# Minibinder swaps against a bdelloid glutamine amidotransferase domain

The target was a glutamine amidotransferase domain-containing protein from Bdelloidea.

Target sequence: MLTKGSTSIMDNCMGYDFATEITFMPNATDSRLFGKNAPKSVLKYLQEEPVTANFHNYCMRPENFTADLTLSNFYKILSISEDLENKTFISTIESQKYPIFGVQWHPEKNGFEWRPNTTIPHSKNAVTVMQYMANFFTDQGKFISLLFFQ

Starting binder: RPLTFEEVIERILRRAGISEDDDFRILEIPEDDDDDPVLAFFVAHEDDIYVFVYDLRSGRLRLVFERRN

The two are predicted to dock like this:
């Protein structure tokens, strides 16, 4: 849904307030986000532990993405996840040409305890994943947390 | 009518004064507070940080944070 200015190809999705792992697409290790500079521990945590926090009622299904040539020519899918009804949704994408990335999940929430009765993962490994994402986009992860605090 | 993704990105770059040839990175994260879907765009350009929010229903793009260094 994040990859478009239109909501017409998004489906209803059982993705509110749950944490899950991601499944990498075969080519994810050739990507800028999850390629050779990504620590293997981060990739392992993403695949094996519920370290991606999800708070969404809409998502994009891989088949809808693939059918939209504007999206599929611009982005490639890096990962998928299953929603609470075990339906597949796209969790991570990367532009093929530009330094533009998208996540359906909220890496920023792992390091903060805004809502103690939510499923937001706060484990050491979940925080490590959050720190990688912040460092990939900026050395200013502190500013990202301030934005969500406000 | 909703903007295409490219139109949203072009407006973000224009409002931040960032050229397509510059060294920047953009992370798009969905925000979904009930039925009000918005897209948060975290933009890193040199030492500067911008956060834009695009409201998918209204089509409104707002700059909500800026730090220039």
């Amino acid at each position: 849904m994040l990859t478009k200015g239109s909501t017409s190809i998004m489906d209803n999705c059982m993705g509110y307030d749950f944490a899950t792992e991601i499944t990498f697409m075969p080519n994810a290790t050739d990507s800028r986000l999850f390629g050779k500079n990504a620590p293997k521990s981060v990739l392992k945590y993403l695949q094996e532990e519920p370290v991606t926090a999800n708070f969404h009622n809409y998502c994009m299904r891989p088949e809808n993405f693939t059918a939209d040539l504007t999206l599929s020519n611009f982005y490639k899918i890096l990962s998928i996840s299953e929603d609470l009804e075990n339906k597949t949704f796209i969790s991570t994408i990367e532009s093929q040409k530009y330094p533009i990335f998208g996540v359906q999940w909220h890496p920023e929430k792992n390091g903060f305890e805004w809502r103690p009765n939510t499923t937001i993962p706060h484990s050491k490994n979940a925080v490590t994943v959050m720190q990688y994402m912040a460092n990939f986009f900026t050395d200013q992860g502190k500013f990202i947390s301030l934005l969500f605090f406000q | 009518r909703p903007l295409t993704f490219e139109e949203v990105i072009e407006r973000i770059l224009r409002r931040a004064g960032i050229s397509e040839d510059d060294d920047f990175r953009i992370l798009e994260i969905p925000e979904d507070d009930d039925d009000d879907p918005v897209l948060a765009f975290f933009v890193a350009h040199e030492d500067d940080i911008y956060v834009f929010v695009y409201d998918l229903r209204s089509g409104r793009l707002r700059l909500v944070f800026e730090r220039r260094n």

All structures and changes in binding described here came from computation, and none was measured.

## The first strand and its neighbours

Round 1 tried Ile29→Met + Glu46→Gly on the binder, giving a better predicted binder that became the current lead. On the first strand, Ile29 had rested against target Val103 and His106, whereas Met29 reached target Pro107 and Leu147, plausibly through its longer, flexible chain. Binder Asp32 left target His56 and Asn57 for a salt bridge with Lys109, near the like-charged Glu108. Loop position 46 had no lasting contact either way, but neither swap was tested alone.

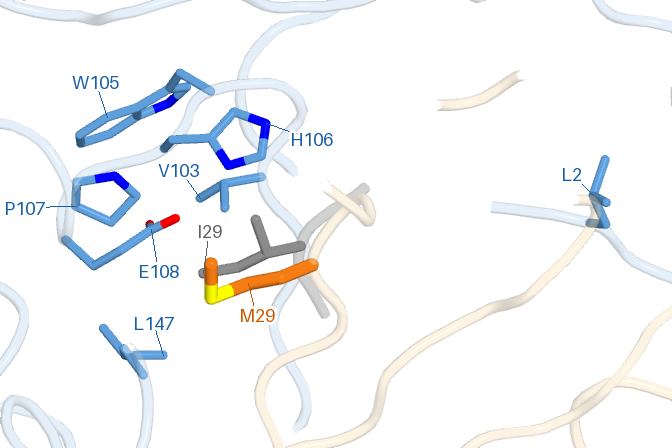
Ile29→Met, with the old side chain gray, the new one orange, and target residues including Val103, His106, Pro107 and Leu147 blue. Only one of the repeated predictions is pictured each time, with dashes for its possible hydrogen bonds; a bond that most other predictions lack is treated as absent in the text.

In round 2, Phe5→Trp + Ile26→Met was predicted to be harmless but no improvement, so the lead stayed. On the first helix, Trp5 kept phenylalanine's contacts with target Phe74 and Tyr75 and added Leu2 and Leu71. Met26, like isoleucine, touched target Ile100 and formed backbone hydrogen bonds with Pro99 and Phe101. Such strand pairing uses main-chain atoms, which may explain the tolerance.

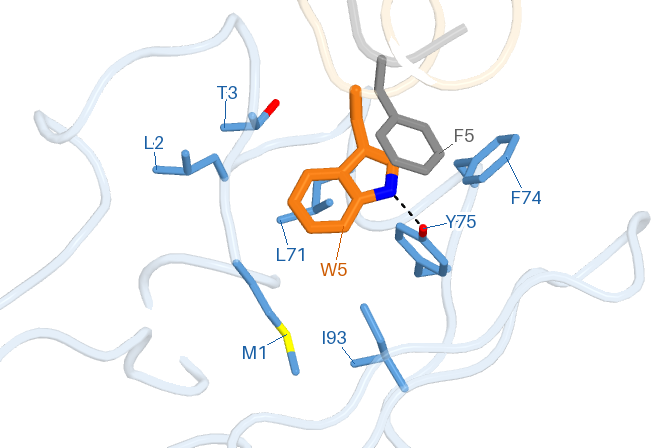
Phe5→Trp beside target Leu2, Leu71, Phe74 and Tyr75.

Round 3, Leu3→Tyr + Leu27→Glu, was predicted to be very harmful, and the variant could not be placed reliably on the target. Binder Leu3, in a loop, had no stable contact, while Leu27 had nestled among target Phe101, Gly102, Val103, Phe137 and Phe143. Burying a charge in that oily patch was the likelier problem, though the swaps were not separated.

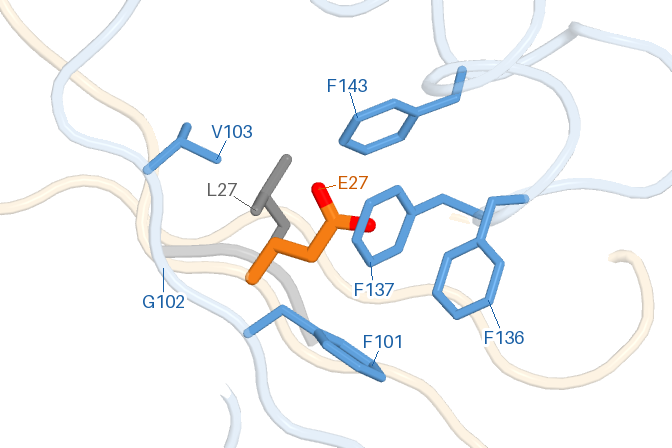
Leu27→Glu, laid onto the earlier design's pose, near target Phe101, Val103, Phe137 and Phe143.

Phe24→Tyr, in round 4, was predicted to be helpful and joined the lead. Both rings lay against target Pro99 from the loop before the first strand, so the local contacts did not explain the gain. Elsewhere, binder Glu28 and Leu39 gained contacts with target Leu2.

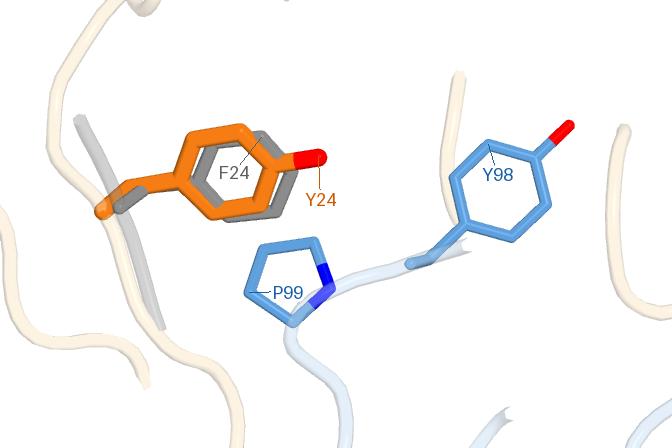
Phe24→Tyr next to target Tyr98 and Pro99.

Round 5 brought Leu27→Phe + Val64→Ala, which was predicted to bind more weakly and was dropped. Phe27 kept target Phe101 and Phe137, but traded Gly102 and Val103 for Phe136. The rigid ring may have fitted less snugly beside the target strand. Position 64, on the binder's fourth strand, stayed out of contact.

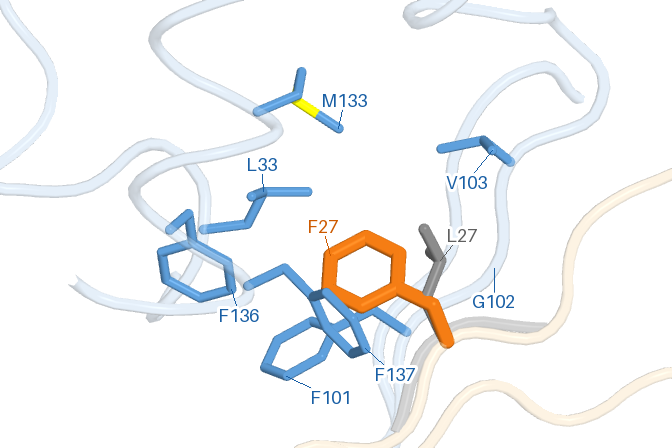
Leu27→Phe among target Phe101, Val103, Phe136 and Phe137.

With Leu27→Ile + Leu56→Tyr, round 6 produced a poorer predicted binder than the lead. Ile27 held target Phe101 and Phe137 but lost Gly102 and Val103, while loop residue 56 touched target Gly5 before and after. Isoleucine branches nearer the backbone than leucine, suggesting that shape mattered at 27 as well as hydrophobicity.

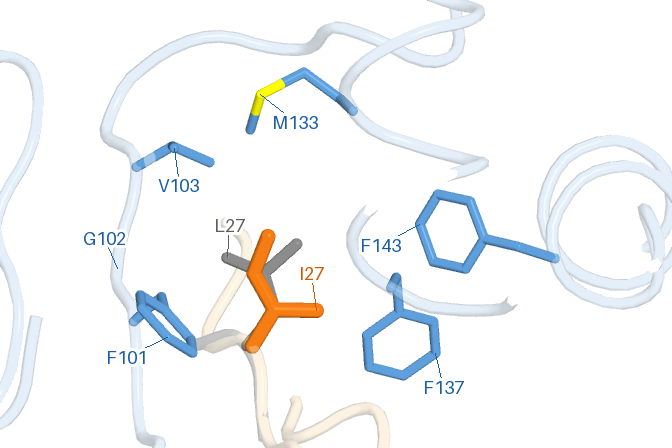
Leu27→Ile among target Phe101, Gly102, Val103 and Phe137.

Round 7 tested Glu28→Asp + Ile49→Leu, a pair predicted to be harmful and not kept. Glu28 had lain against target Met1 and Leu2, hydrogen-bonded to their backbones and to Tyr75, and paired with the backbones of Phe101 and Val103. The shorter Asp28 kept only the Tyr75 and Phe101 bonds. On the third strand, residue 49 moved from target Phe143 and Leu147 to Lys142 and Leu146. The binder shifted, and either swap could have been responsible.

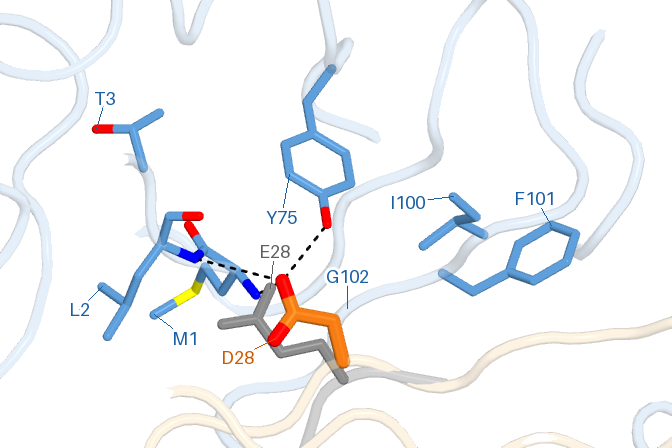
Glu28→Asp near target Met1, Leu2, Tyr75 and Phe101.

In round 8, the Phe5→Met + Glu28→Ser variant was predicted to bind much more weakly than the lead. Met5 retained target Leu2 and Phe74 and added Tyr75. Ser28 preserved the strand pairing but lost target Met1, Leu2 and Tyr75, and the binder moved. Serine may have been too small to fill the site, though the helix swap could have contributed.

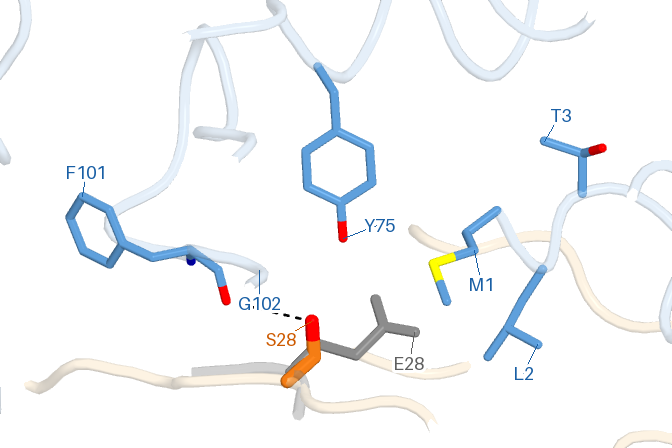
Glu28→Ser near target Met1, Leu2, Tyr75 and Gly102.

Round 9's single swap, Glu31→His, was predicted to be harmful and was discarded. Late in the first strand, Glu31 had only grazed target Phe55 and His106, and His31 grazed just the latter, which explained little. Nearby, binder Met29 lost target Pro107, and binder Asp34 lost a hydrogen bond to target Asn57.

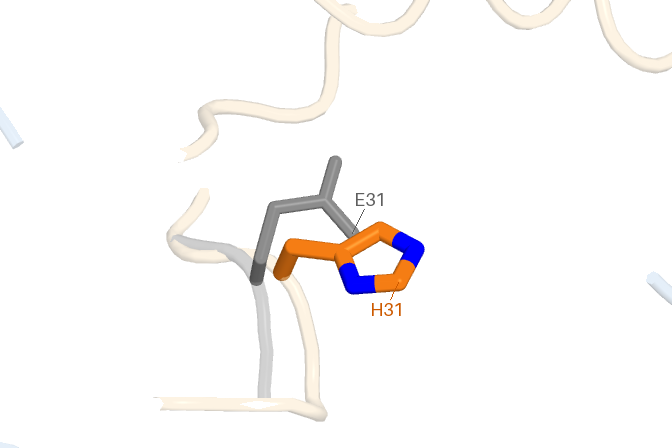
Glu31→His, with no target residue near enough to be drawn.

Arg25→Pro made a far poorer predicted binder in round 10, with no dependable placement on the target. Arg25 had stretched along target Phe136 and Phe137 and hydrogen-bonded to the Phe136 backbone. Proline lacks that reach, cannot donate a hydrogen bond and tends to distort strands, so it probably also disturbed the pairing next door.

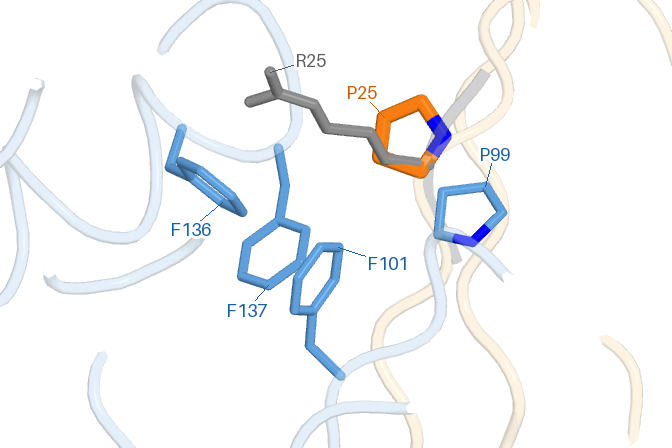
Arg25→Pro beside target Pro99, Phe101, Phe136 and Phe137.

## Across the sheet

Round 11 combined Arg25→Tyr + Phe42→Met and was predicted to weaken binding, leaving the lead unchanged. Tyr25 kept target Phe136 and Phe137 and added Pro99 and Phe101, but lost arginine's hydrogen bond. On the second strand, residue 42 switched from target Leu147 to Phe137. Either loss may have outweighed the added packing.

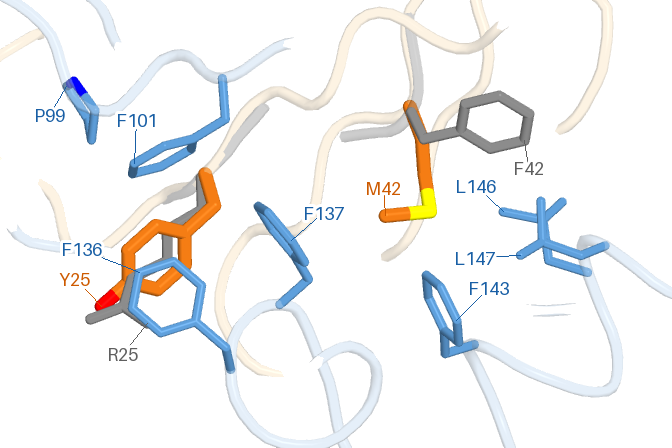
Arg25→Tyr + Phe42→Met with target Phe101, Phe136, Phe137 and Leu147.

Tyr24→Trp + Asp32→Leu followed in round 12, was predicted to be harmful and was set aside. Trp24 spread from target Pro99 onto Tyr98 and Ile100 as well. Asp32 had formed a salt bridge with target Lys109, despite nearby Glu108 and Glu113, whereas Leu32 found no lasting partner. A greasy side chain probably suited that charged area poorly, although the bulkier Trp24 could not be cleared of blame.

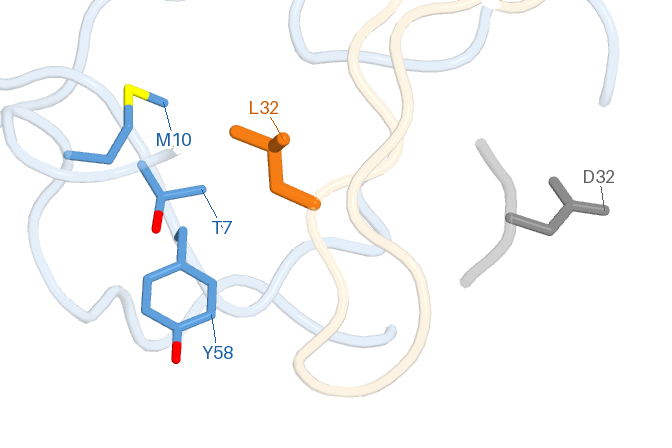
Asp32→Leu, with the old binder laid onto the new pose, near target Thr7, Met10 and Tyr58.

Round 13, Tyr24→Phe + Glu28→Met, yielded a poorer predicted binder than the lead. Phe24 still touched target Pro99. Met28 kept the strand pairing and met target Gly102, but gave up Met1, Leu2 and Tyr75 as the binder shifted. Because the pair also undid round 4's gain, it said little about methionine itself.

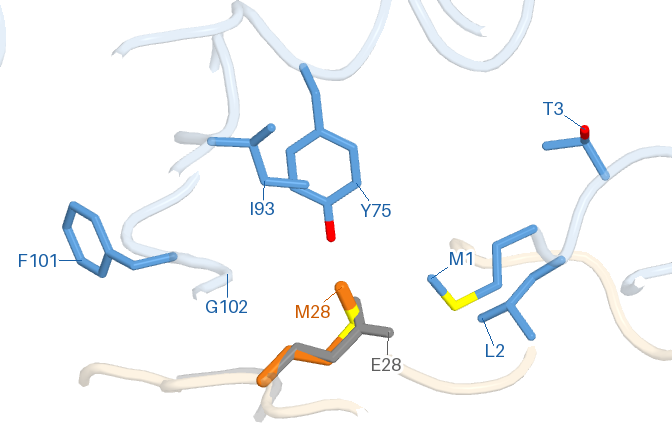
Glu28→Met near target Leu2, Tyr75, Phe101 and Gly102.

In round 14, Arg67→Glu was predicted to be harmful and was not adopted. On the fourth strand, Arg67 had leaned on target Phe143, while Glu67 only brushed Ile144. Binder Ile49 also lost target Phe143. Arginine's long chain and positive tip generally suit an aromatic neighbour better than a carboxylate does, which may account for the result.

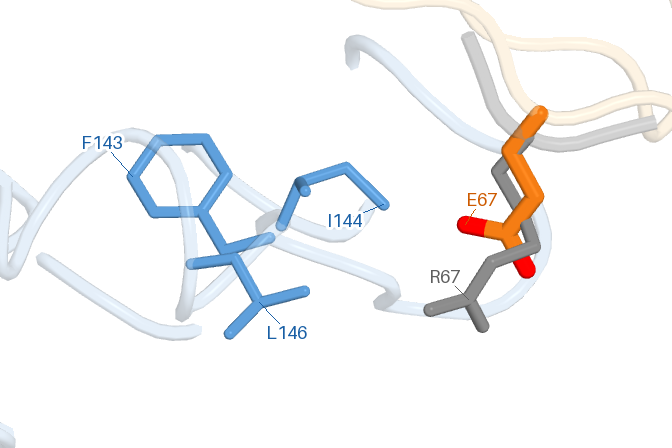
Arg67→Glu beside target Phe143, Ile144 and Leu146.

Round 15 tested Glu28→Leu + Ala44→Phe, and this design was predicted to bind much more tightly, becoming the current lead. Leu28 kept the strand pairing and exchanged glutamate's contacts with target Met1, Leu2 and Tyr75 for packing against Ile100 and Gly102. On the second strand, Ala44 had hardly reached target Phe137 and Thr138, whereas Phe44 sat against both. The binder shifted, bringing its Val8 onto target Leu2 and its Ile9 onto target Tyr98. Burying more nonpolar surface probably helped, but the credit could not be divided between the swaps.

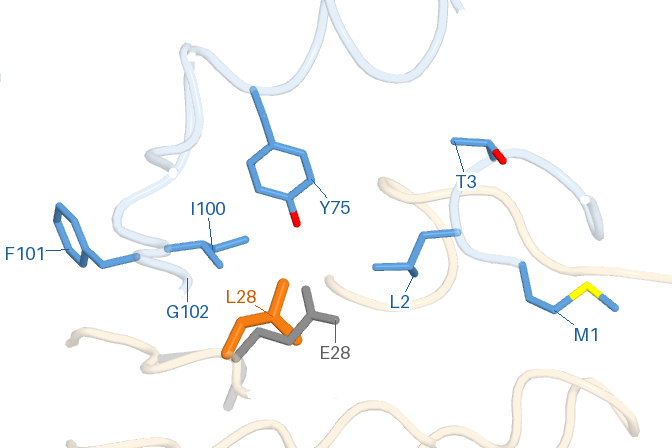
Glu28→Leu near target Tyr75, Ile100, Phe101 and Gly102.

## The helix, third strand and adjoining loop

In round 16, Phe5→Leu + Tyr54→Thr was predicted to bind more weakly than the new lead. Phe5 had touched target Leu2, Leu71, Phe74 and Tyr75, of which Leu5 kept Leu2 and Phe74. On the third strand, Thr54 lost tyrosine's glancing contact with target Leu2. Both positions gave up packing without finding new partners, a possible cause of the decline.

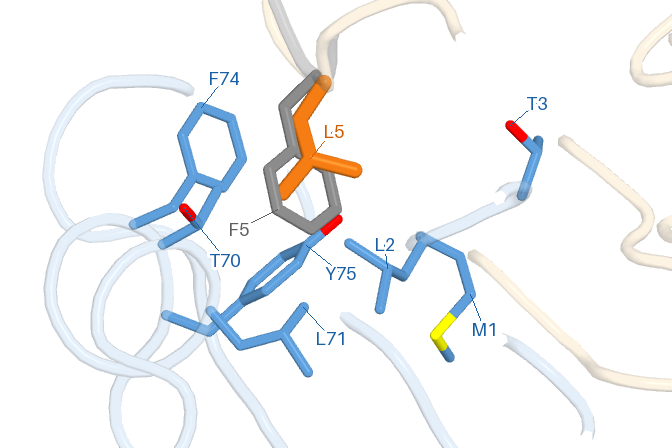
Phe5→Leu beside target Leu2, Leu71, Phe74 and Tyr75.

Round 17's Phe5→Pro + Ile49→Ser was predicted to be helpful, and both swaps entered the lead. Pro5 kept target Phe74 and replaced Leu2, Leu71 and Tyr75 with Met1, Thr3 and Thr70. Residue 49 moved from target Lys142 to Leu146. Binder Ile9 also gained target Phe74, and binder Leu28 gained target Tyr75. Proline is often comfortable at the start of a helix and may have let these neighbours settle in, though neither swap was isolated.

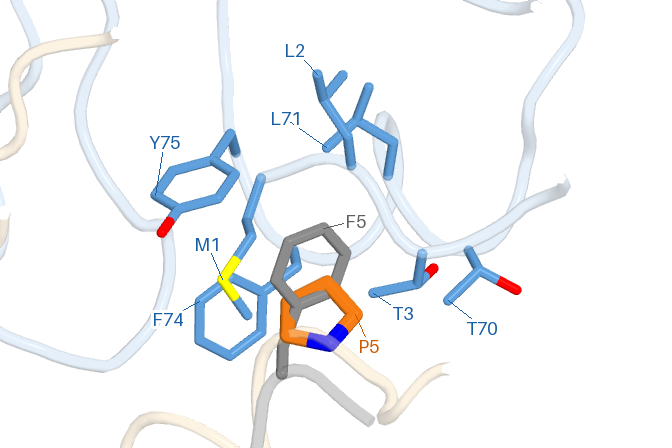
Phe5→Pro beside target Met1, Thr3, Thr70 and Phe74.

Leu56→Tyr + Arg57→Leu, in round 18, left predicted binding about the same and was not carried forward. Residue 56 touched target Leu2 with either side chain, and residue 57 had no persistent contact in either form. The loop apparently tolerated the changes without gaining from them.

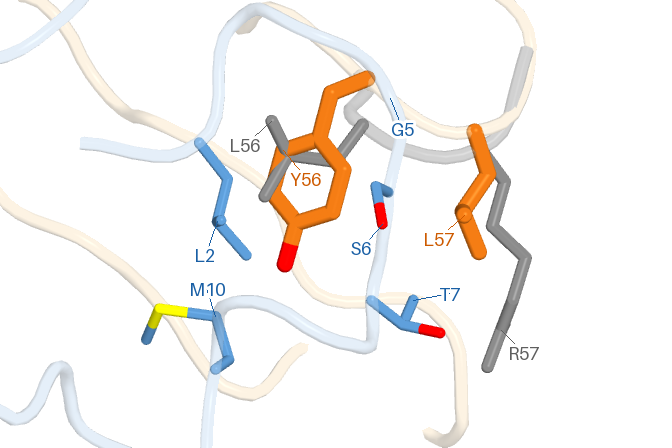
Leu56→Tyr + Arg57→Leu near target Leu2, Gly5 and Thr7.

## The whole interface

The best design was the lead from round 17, a far better predicted binder than the start. It carried Phe5→Pro + Phe24→Tyr + Glu28→Leu + Ile29→Met + Ala44→Phe + Glu46→Gly + Ile49→Ser, and its interface was modelled with confidence.

Final binder: RPLTPEEVIERILRRAGISEDDDYRILLMPEDDDDDPVLAFFVFHGDDSYVFVYDLRSGRLRLVFERRN

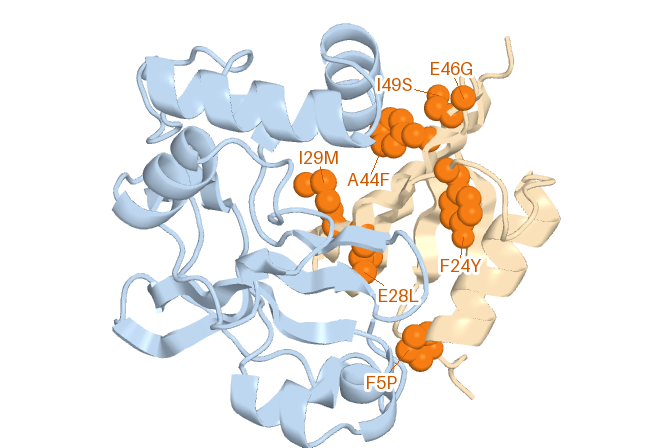
The whole final complex, with the target pale blue, the binder pale orange and side chains that differ from the start as orange spheres.

The predictions favored a binder strand paired through positions 26 and 28 with the backbone of target Pro99, Phe101 and Val103. Along it, they favored arginine at 25 for packing and a hydrogen bond to target Phe136, leucine at 27 and 28 for nonpolar contact, and flexible methionine at 29. Tyrosine was preferred just before the strand, at 24, the only gain traced to a single swap.

On one flank, the favored design laid aromatic Phe42 and Phe44 over the patch formed by target Phe137, Leu146 and Leu147. On the other, compact Pro5 and nonpolar Ile9 covered target Phe74. The predictions also supported keeping the binder's charged Glu31 and Arg67 and, less directly, Asp32.

They argued most strongly against proline at 25 and, from paired swaps, against glutamate at 27 and serine at 28. Designs with isoleucine or phenylalanine at 27, or aspartate at 28, also fared worse. Tryptophan at 5 or 24 touched more of the target without yielding a better predicted binder, so the predictions seemed to favor side chains that fitted around the paired strand over added bulk alone.